# Reshaping a two-helix minibinder for an SGNH hydrolase-type esterase domain

## The target and its site

The target is an SGNH hydrolase-type esterase domain-containing protein from a Verrucomicrobiota bacterium; the sequence shown may be one domain of it. The family takes its name from conserved serine, glycine, asparagine and histidine residues.

Target sequence: MASTPLPSANPFESEVTSLEGRLSQSPIASSPIVFYGSSSIRLWKSLQQDFSGYAVLNCGFGGSRLTDCVRYANRLVIPRKPSAIVIYAGDNDLANGTPPEKVFQSFKQLFSIFRTYSPSIPIAFVSVKPSPARLIFLQNILRFNSLAEDFLKTQPETEYIDVCSDMLGQDRKPIRSLFVSDQIHLNSAGYQILRKDIGEFLSQDCPRAKAIRAQ

The site is mixed in character. Phe12, Ile136 and Phe137 offer greasy surface, Arg42, Arg134 and Arg176 bring positive charge, and Asp182 brings negative charge. Loops around Gly63, Asn96 and Ala133 expose backbone as well.

The binder is a 64-residue minibinder built mainly from two helices.

Starting binder sequence: NFLDGGNGEEKRKMLEKMAYSVARVFDALIQHLDIYPEDEDAKEIKKIIKFLLRILEVIYALLD

A model of the two together, with the target as the first chain:
């Protein structure tokens, strides 16, 4: 009988090691805008096309939680020498039943890592989307988003990008047509909301002169 | 009406707690299976659990 391998100490370690290797082959002289977080970042296949006027890197991994993002930020993000950082995570923490206040503490830990790297680069947080299949968590999602928004308003060189409000209908319920059949992940219409709202942030706070275009 | 009796509010609270607990388990299983993105069995099990989670969302909405 073939033995079952022991699980790694962290379930994302293999994926992170592979991603880290691919990122290390990029030119270090680039000052990219780093997109960091969970599956909504990882699965954004059109990211480079959507922001073709900027040097962008997709550093999303797995179905990561904010706690995982804290664990791996110094390996995945800091060595890229980012000129700006766009964060999307926290939905998987909330869907695991982690209270919003505890998820918010992880967000502050991640933010602190990035501010230790640079006190001045733009850091944006994209609000946790209201996936219809996660309706039972919606109130916790809204509470976490509010905590993150209130915190960022007190911090220099930050932006809270509210995509969540754009994905709720007039009845305050999730707009199903923005999601693929699993009703968790975005379809192309959903990503166009992210493209528009993040594009506004980049045009205001990340002038093209600061970014070196990837070849 | 199951929810309209003298203990209807207590029944509703119990059902909401049960729905929340089940949703946490289903989502945690989906997140665990995401560790094996190329495994065909994991993909099929994830599809089933996502379908069950969507049914749970509908049931939860009916408690409104």
């Amino acid at each position: 009988m073939a033995s079952t391998p022991l699980p790694s100490a962290n379930p994302f370690e293999s994926e992170v090691t592979s991603l880290e290797g691919r990122l290390s082959q990029s030119p270090i002289a680039s000052s990219p805008i780093v997109f960091y977080g969970s599956s909504s970042i990882r699965l954004w296949k059109s990211l480079q096309q959507d922001f073709s006027g900027y040097a962008v890197l997709n550093c999303g991994f797995g179905g990561s939680r904010l706690t995982d993002c804290v664990r791996y930020a110094n390996r995945l993000v800091i060595p890229r020498k980012p000129s700006a950082i766009v964060i999307y995570a926290g939905d998987n923490d909330l869907a695991n039943g982690t209270p919003p206040e505890k998820v918010f503490q992880s967000f502050k830990q991640l933010f602190s890592i990035f501010r230790t790297y640079s006190p001045s680069i733009p850091i944006a947080f994209v609000s946790v989307k209201p996936s219809p299949a996660r309706l039972i968590f919606l109130q916790n999602i809204l509470r976490f988003n509010s905590l993150a928004e209130d915190f960022l308003k007190t911090q220099p060189e930050t932006e809270y990008i509210d995509v969540c409000s754009d994905m709720l209908g007039q009845d305050r319920k999730p707009i199903r047509s923005l999601f693929v059949s699993d009703q968790i992940h975005l379809n192309s219409a959903g990503y166009q909301i992210l493209r528009k709202d993040i594009g506004e942030f980049l045009s205001q706070d990340c002038p093209r002169a600061k970014a070196i275009r990837a070849q | 009406n199951f929810l309209d009796g003298g203990n209807g509010e207590e029944k509703r609270k119990m059902l909401e707690k049960m729905a929340y607990s089940v949703a946490r388990v289903f989502d945690a299983l989906i997140q665990h299976l995401d560790i094996y993105p190329e495994d065909e069995d994991a993909k099929e099990i994830k599809k089933i659990i996502k379908f069950l989670l969507r049914i749970l969302e509908v049931i939860y909405a009916l408690l409104d």

Every structure and every binding outcome below was computed; nothing was measured. Each step altered the best design so far, called the template, and only mutations predicted to improve it were carried forward.

## Step 1: Leu33→Lys and Glu57→Lys

If Leu33→Lys and Glu57→Lys were engineered into this binder, the target was predicted to find it a far tighter partner. Both mutations entered the template.

The starting design had no reliable modelled placement, so its old contacts cannot be described. In the new model, binder Lys33, on helix 1, made no lasting contact with the target. Lys57, on helix 2, only brushed target Arg176 and Gln183. Lysine and arginine are both positive, so Lys57 was not an obvious match there, and the contacts do not explain the gain.

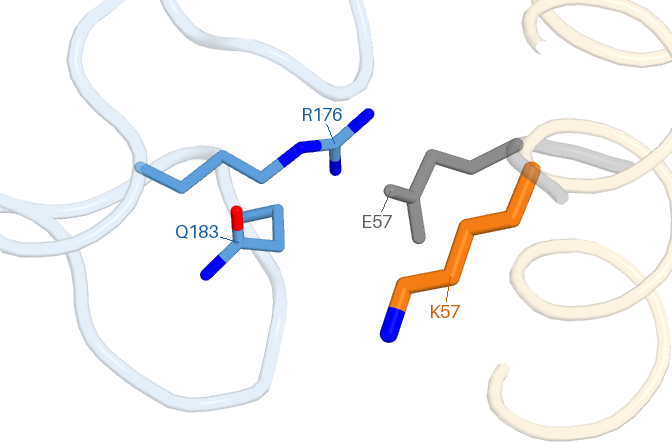
Glu57→Lys in close-up, old side chain gray and new one orange, with target Arg176 and Gln183 in blue and the old binder laid onto the new pose. Only one of the repeated predictions is pictured each time, with dashes for its possible hydrogen bonds; the text goes by what most predictions agree on, which may be fewer bonds.

## Step 2: Phe26→Ile and Ile48→Ser

Outcome of Phe26→Ile and Ile48→Ser: predicted to destabilize the complex with the target. The template was kept.

On helix 1, binder Phe26 had packed against target Ala133 and Ile184; Ile26 kept only a light touch on Ile184. Position 48, on helix 2, had no steady contact before or after. Packing by binder Arg24, Asp27 and Tyr60 was also lost, while Leu56 gained some on target Ala133. The smaller, non-aromatic isoleucine probably covered less greasy surface, though Ser48 cannot be ruled out as a contributor.

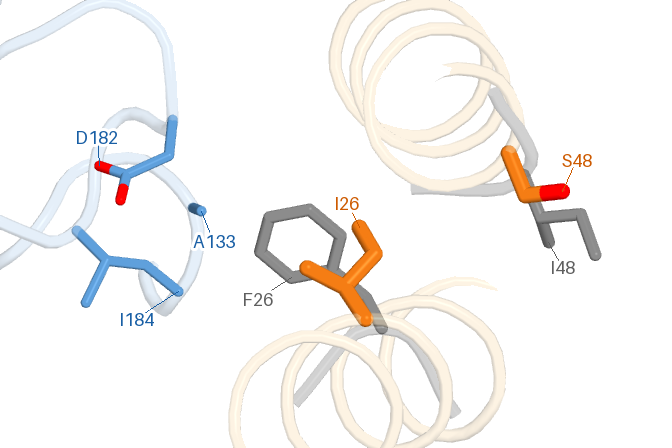
Phe26→Ile and Ile48→Ser in close-up, with target Ala133, Asp182 and Ile184.

## Step 3: Ala23→Phe, Asp27→Leu, Ile35→Lys and Leu53→His

The binder with Ala23→Phe, Asp27→Leu, Ile35→Lys and Leu53→His was predicted to underperform the template by a wide margin, and it was set aside.

In the template, Ala23 packed on target Phe137, Asp27 formed a salt bridge with target Arg134 and packed on Ala95, and Ile35 sat against target Pro11 and Phe12. Leu53, on helix 2, packed on target Asp182 and Gln183. The variant had no dependable placement, so its new contacts are unknown. One likely problem was the loss of negative charge opposite Arg134, but four simultaneous mutations cannot be separated.

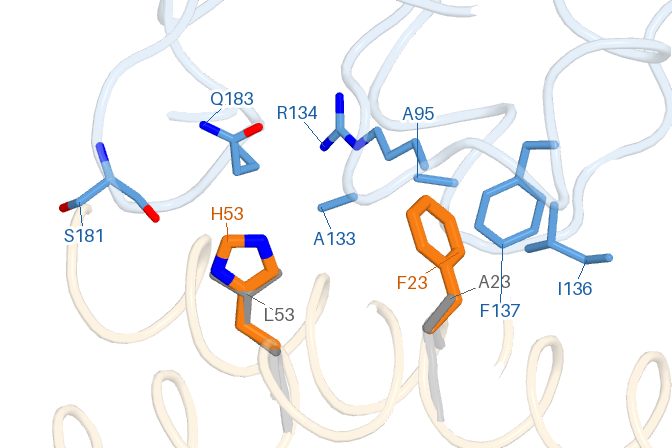
Ala23→Phe and Leu53→His laid onto the earlier design's pose, with target Ala95, Ala133, Arg134, Ile136, Phe137, Ser181 and Gln183.

## Step 4: Ala23→Lys and Asp34→Pro

The binder bearing Ala23→Lys and Asp34→Pro was predicted to engage the target far less tightly than the template did. Neither mutation was kept.

Ala23 had packed on target Phe137, and Asp34, further along helix 1, had formed a salt bridge with target Arg42. No trustworthy pose emerged for the variant. Proline has no charge with which to answer Arg42, and it commonly disrupts helices, so Asp34→Pro was plausibly harmful; Lys23 may have contributed too.

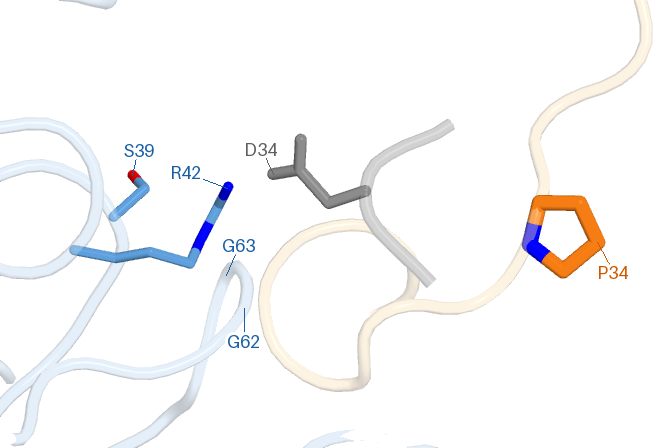
Asp34→Pro laid onto the earlier design's pose, with target Ser39, Arg42, Gly62 and Gly63.

## Step 5: Ala19→Trp, Arg24→Leu, Asp34→Trp and Ile35→Leu

If Ala19→Trp, Arg24→Leu, Asp34→Trp and Ile35→Leu were engineered into this binder, the target was predicted to find it a far looser partner. The template stood.

Here the model did show new contacts. Trp19 packed on target Leu135 as well as Ile136, and Leu35 held the old packing on Pro11 and Phe12. Leu24 still packed on target Asn96 and Phe137 but lost Arg24's hydrogen bond to the backbone of Asn96. Trp34 packed on target Arg42, Leu43 and His185 in place of Asp34's salt bridge with Arg42. Contacts from binder Glu16 and Tyr60 disappeared as well. The likely lesson is that added bulk did not make up for lost polar pairing.

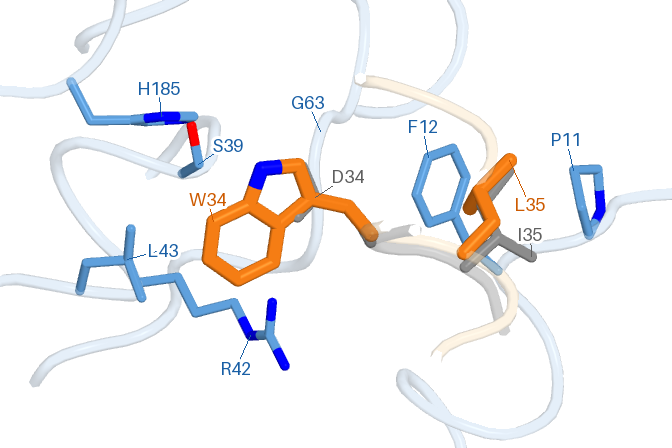
Asp34→Trp and Ile35→Leu in close-up, with target Pro11, Phe12, Ser39, Arg42, Leu43, Gly63 and His185.

## Step 6: Tyr20→His and Asp27→Met

Outcome of Tyr20→His and Asp27→Met: predicted to destabilize the complex with the target strongly. The template was unchanged.

Tyr20, on helix 1, had packed on target Phe137, while Asp27 had paired with target Arg134 and packed on Ala95. The variant's placement was too uncertain to read. Methionine is uncharged and cannot form a salt bridge with Arg134, which may explain part of the loss; the share due to His20 is unknown.

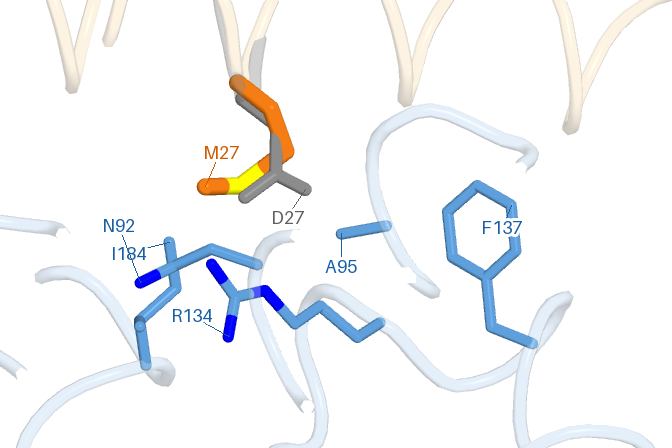
Asp27→Met in close-up, with target Asn92, Ala95, Arg134, Phe137 and Ile184.

## Step 7: Arg24→His and Ile30→Lys

The binder with Arg24→His and Ile30→Lys was predicted to underperform the template by a large margin, so both mutations were dropped.

Arg24 had hydrogen-bonded to the backbone of target Asn96 and packed on Asn96 and Phe137; His24 kept only the packing on Asn96. Ile30 had packed on target Ile184. Lys30 did so too, and added packing and a salt bridge with target Asp182. Tyr60's hydrogen bond to the backbone of Leu135 was lost. The new charge pair apparently did not compensate for what went missing elsewhere.

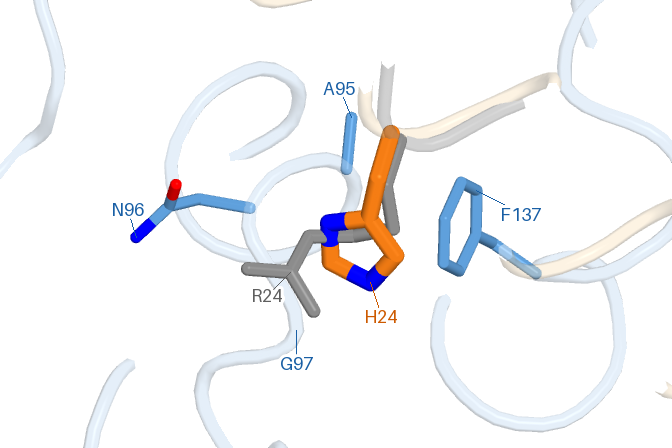
Arg24→His in close-up, with target Ala95, Asn96, Gly97 and Phe137.

## Step 8: Arg24→Trp and Gln31→Asn

The binder bearing Arg24→Trp and Gln31→Asn was predicted to engage the target far less tightly than the template did. It went no further.

Two side-chain hydrogen bonds to target backbone were at stake on helix 1: Arg24 to Asn96, and Gln31 to Gly63. The variant gave no settled pose, so neither replacement's contacts can be stated. Tryptophan lacks arginine's charge, and asparagine is shorter than glutamine; either change could have weakened these polar contacts.

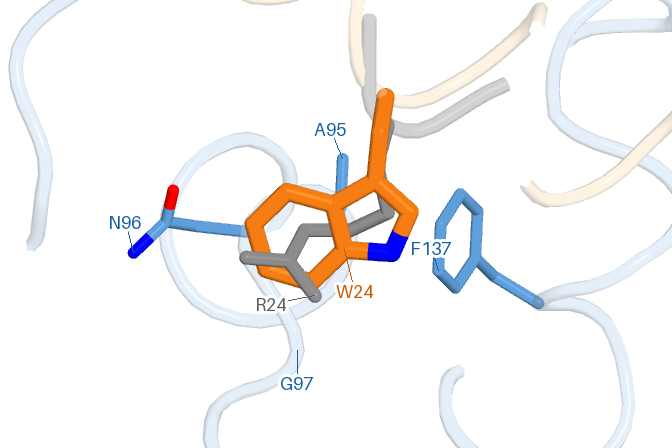
Arg24→Trp in close-up, with target Ala95, Asn96, Gly97 and Phe137.

## Step 9: Gln31→Phe and Leu53→Phe

If Gln31→Phe and Leu53→Phe were engineered into this binder, the target was predicted to find it a much looser partner. The template held its place.

Phe31 gave up Gln31's hydrogen bond to the backbone of target Gly63 and packed on Pro11 and Phe12 instead. Phe53 packed on target Ala133 and Gln183, whereas Leu53 had packed on Asp182 and Gln183. Phenylalanine's side chain cannot hydrogen-bond as glutamine's does, a probable cost at position 31.

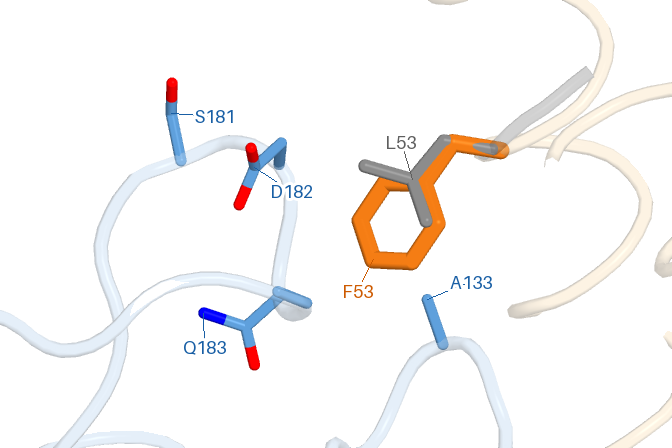
Leu53→Phe in close-up, with target Ala133, Ser181, Asp182 and Gln183.

## Step 10: Gly6→Pro and Phe26→Ile

Outcome of Gly6→Pro and Phe26→Ile: predicted to destabilize the complex with the target. The template remained.

Position 6 lies in a loop and had no steady target contact with either residue. Ile26 again barely reached target Ile184 and lost Phe26's packing on Ala133, although binder Leu56 picked up packing there. Asp27's packing on Arg134 and Gln31's hydrogen bond to the backbone of Gly63 were also lost. As in step 2, the smaller side chain probably filled the site less well.

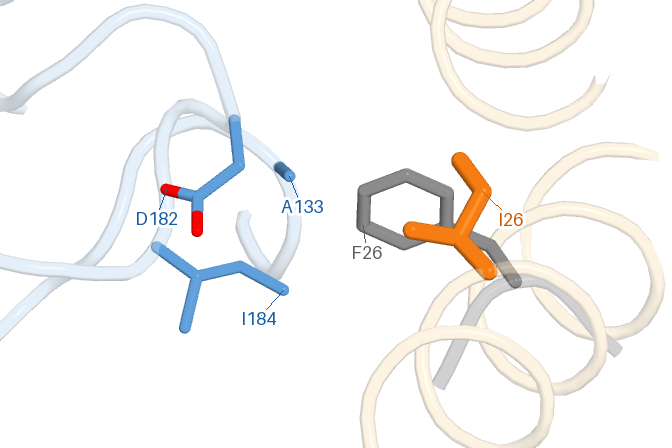
Phe26→Ile in close-up, with target Ala133, Asp182 and Ile184.

## Step 11: Ala23→Leu and Asp27→Gln

The binder with Ala23→Leu and Asp27→Gln was predicted to underperform the template, and neither mutation was adopted.

Leu23 packed on target Arg134 as well as Phe137. Gln27 hydrogen-bonded with Arg134 and to the backbone of Ala95, replacing Asp27's salt bridge and packing. Meanwhile Ala19 lost its packing on target Ile136, and Arg24 lost its packing on Asn96 and Phe137. The larger leucine may have disturbed the neighboring contacts, but the pair was not separated.

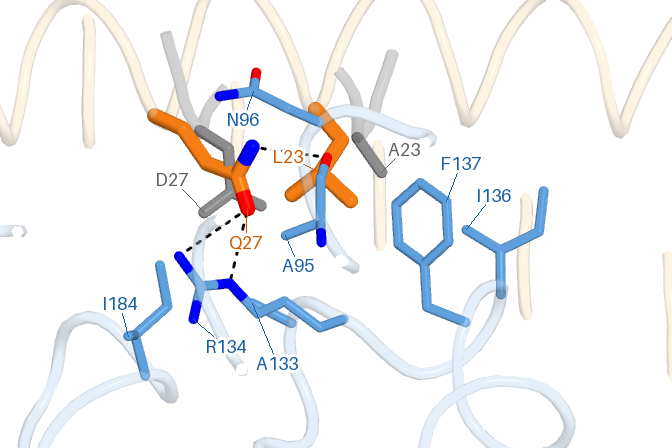
Asp27→Gln and Ala23→Leu in close-up, with target Ala95, Asn96, Ala133, Arg134, Ile136, Phe137 and Ile184.

## Step 12: Glu16→Gly, Arg24→Leu, Phe26→Ile and Ile35→Thr

The binder bearing Glu16→Gly, Arg24→Leu, Phe26→Ile and Ile35→Thr was predicted to engage the target far less tightly than the template did. All four were discarded.

The template's contacts here were Glu16 on target Ile136, Arg24 at Asn96 and Phe137, Phe26 on Ala133 and Ile184, and Ile35 on Pro11 and Phe12. The variant could not be placed with confidence. Several of the replacements were smaller, so lost packing is a reasonable suspicion, with no way to divide the blame.

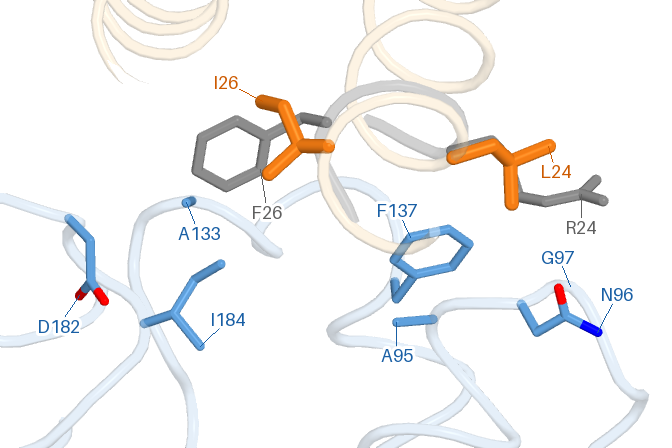
Arg24→Leu and Phe26→Ile in close-up, with target Ala95, Asn96, Gly97, Ala133, Phe137, Asp182 and Ile184.

## Step 13: Glu16→Met and Tyr20→Glu

If Glu16→Met and Tyr20→Glu were engineered into this binder, the target was predicted to find it a far looser partner. The template carried on.

Both new side chains kept their predecessors' packing: Met16 on target Ile136, Glu20 on Phe137. Nearby, however, Arg24 lost its packing on Asn96 and Phe137, and Asp27 its packing on Ala95. A charged glutamate probably suits greasy Phe137 less well than an aromatic tyrosine.

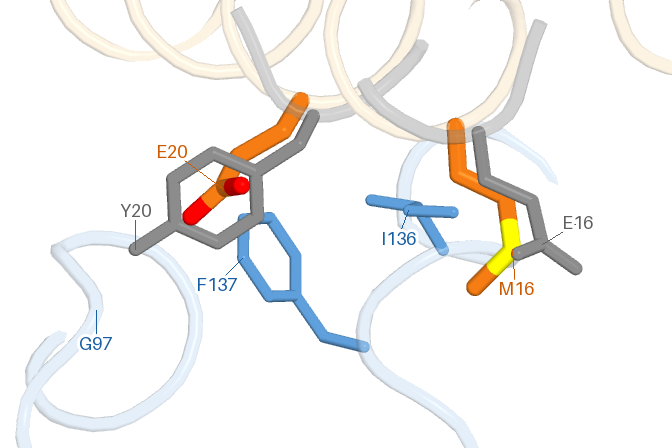
Tyr20→Glu and Glu16→Met in close-up, with target Gly97, Ile136 and Phe137.

## Step 14: Ala19→Glu and Asp34→Tyr

Outcome of Ala19→Glu and Asp34→Tyr: predicted to destabilize the complex with the target severely. The template was retained.

Ala19 had packed on target Ile136, and Asp34 had formed its salt bridge with Arg42. No firm pose was available for the variant. Glu19 would bring charge to a greasy contact, while Tyr34 would remove it opposite an arginine; both seem unfavorable, but neither was tested alone.

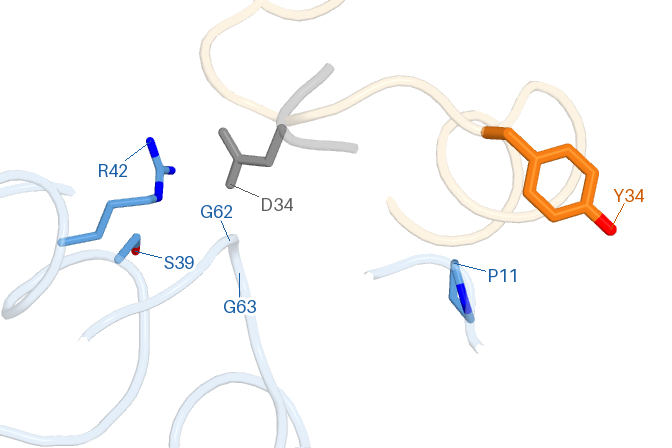
Asp34→Tyr laid onto the earlier design's pose, with target Pro11, Ser39, Arg42, Gly62 and Gly63.

## Step 15: Lys13→Glu, Asp27→Ser, Lys50→Glu and Lys57→Glu

The binder with Lys13→Glu, Asp27→Ser, Lys50→Glu and Lys57→Glu was predicted to outbind the template. All four mutations were carried forward.

Glu57 formed a salt bridge with target Arg176, which Lys57 had merely grazed. Ser27 gave up the salt bridge with Arg134 but hydrogen-bonded with it and still packed on Ala95. Positions 13 and 50 made no steady contact before or after. Asp34 exchanged its salt bridge with Arg42 for a hydrogen bond with Ser39 and packing on Gly62, and Ile30 gained packing on Asp182. Opposite charges at Glu57 and Arg176 offer a plausible reason, though not an isolated one.

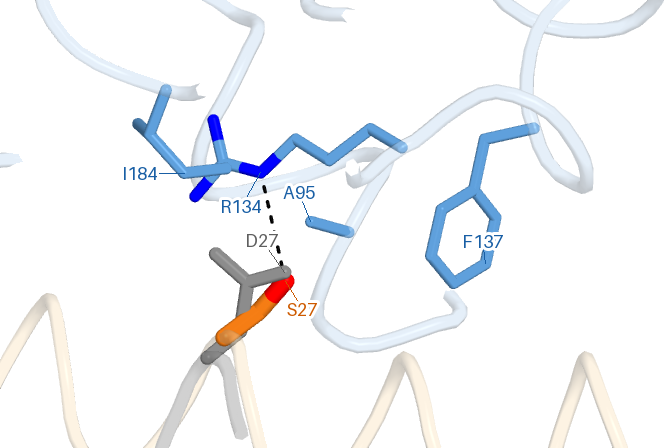
Asp27→Ser in close-up, with target Ala95, Arg134, Phe137 and Ile184.

## Step 16: Ile30→Tyr and Tyr36→Thr

The binder bearing Ile30→Tyr and Tyr36→Thr was predicted to engage the target far less tightly than the new template did. Both mutations were rejected.

Tyr30 kept the packing on target Asp182 and Ile184, and added packing on His185 and a hydrogen bond with Asp182. Thr36, in the loop between the helices, lost a faint contact with Pro11. Elsewhere, Ser27 lost its hydrogen bond with Arg134, Asp34 lost the one with Ser39, and Gln31 lost its packing on Gly63. The bulkier tyrosine may have displaced these neighbors.

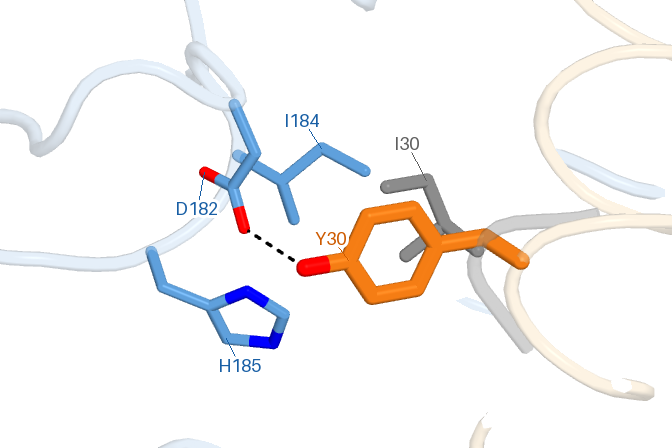
Ile30→Tyr in close-up, with target Asp182, Ile184 and His185.

## Step 17: Glu57→Phe and Tyr60→Phe

If Glu57→Phe and Tyr60→Phe were engineered into this binder, the target was predicted to find it a far looser partner. The template was not replaced.

Phe57 packed on target Pro132, Ala133, Arg176 and Gln183 but lost Glu57's salt bridge with Arg176. Phe60 kept packing on Leu135 and Ile136, yet lost the packing on Ala133 and Tyr60's hydrogen bonds to the backbone of Ala133, Leu135 and Ile136. Asp34 regained its salt bridge with Arg42. Phenylalanine lacks both glutamate's charge and tyrosine's hydroxyl, so lost polar contacts are the likeliest cause.

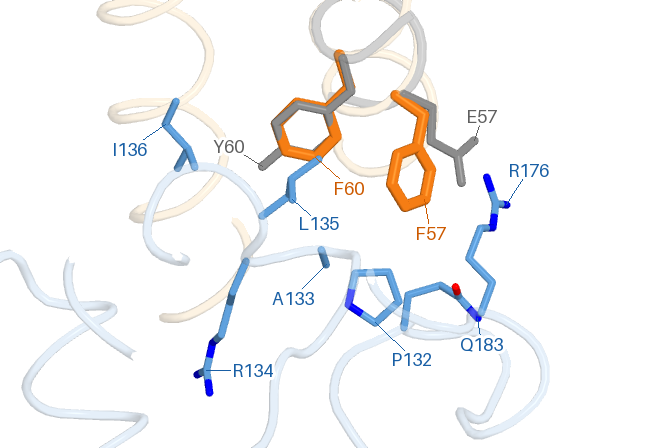
Tyr60→Phe and Glu57→Phe in close-up, with target Pro132, Ala133, Arg134, Leu135, Ile136, Arg176 and Gln183.

## The final design

The best design overall was the one from step 15, predicted to bind far better than the start. It differed from the start by Leu33→Lys, Lys13→Glu, Asp27→Ser and Lys50→Glu; position 57 had returned to its original glutamate.

Final binder sequence: NFLDGGNGEEKREMLEKMAYSVARVFSALIQHKDIYPEDEDAKEIKKIIEFLLRILEVIYALLD

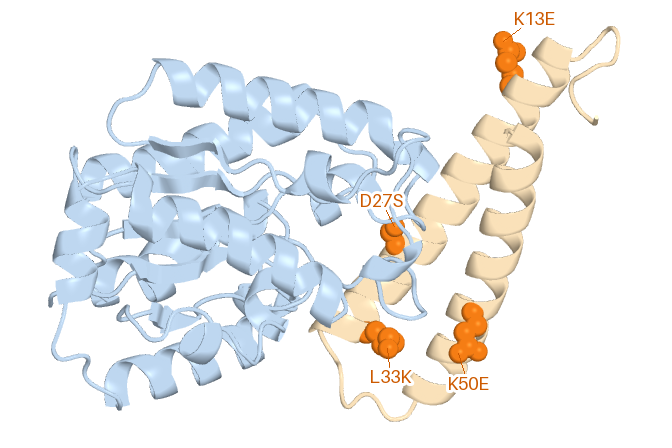
The whole final complex, target pale blue and binder pale orange, with side chains that differ from the start shown as orange spheres.

## What this target wants from a binder

The predictions favor a helix 1 that alternates compact packing with well-placed polar groups. Alanine at 19 and 23 and tyrosine at 20 suited target Ile136 and Phe137; larger or charged replacements appeared only in weaker designs. Phe26 was preferred over isoleucine against Ala133 and Ile184, and Ile30 over lysine or tyrosine. Ile35 suited Pro11 and Phe12, although leucine kept that packing too.

Polar positions called for particular side chains. Arg24 and Gln31 reached the target backbone at Asn96 and Gly63, and no substitute tried there did well. Asp34 was favored over proline, tryptophan and tyrosine, whether it met Arg42 or Ser39. At 27, serine belonged to the best design, while leucine, methionine and glutamine came with losses.

On helix 2, the predictions favor Leu53 beside Asp182 and Gln183, Glu57 facing Arg176, and Tyr60 for both its ring and its hydroxyl. What to avoid is trading these polar contacts for greasy bulk, or putting charge against Ile136 and Phe137. Most mutations were tested in combination, so these are preferences rather than proven single effects, and the contributions of positions 13, 33 and 50, which made no steady contact, remain unexplained.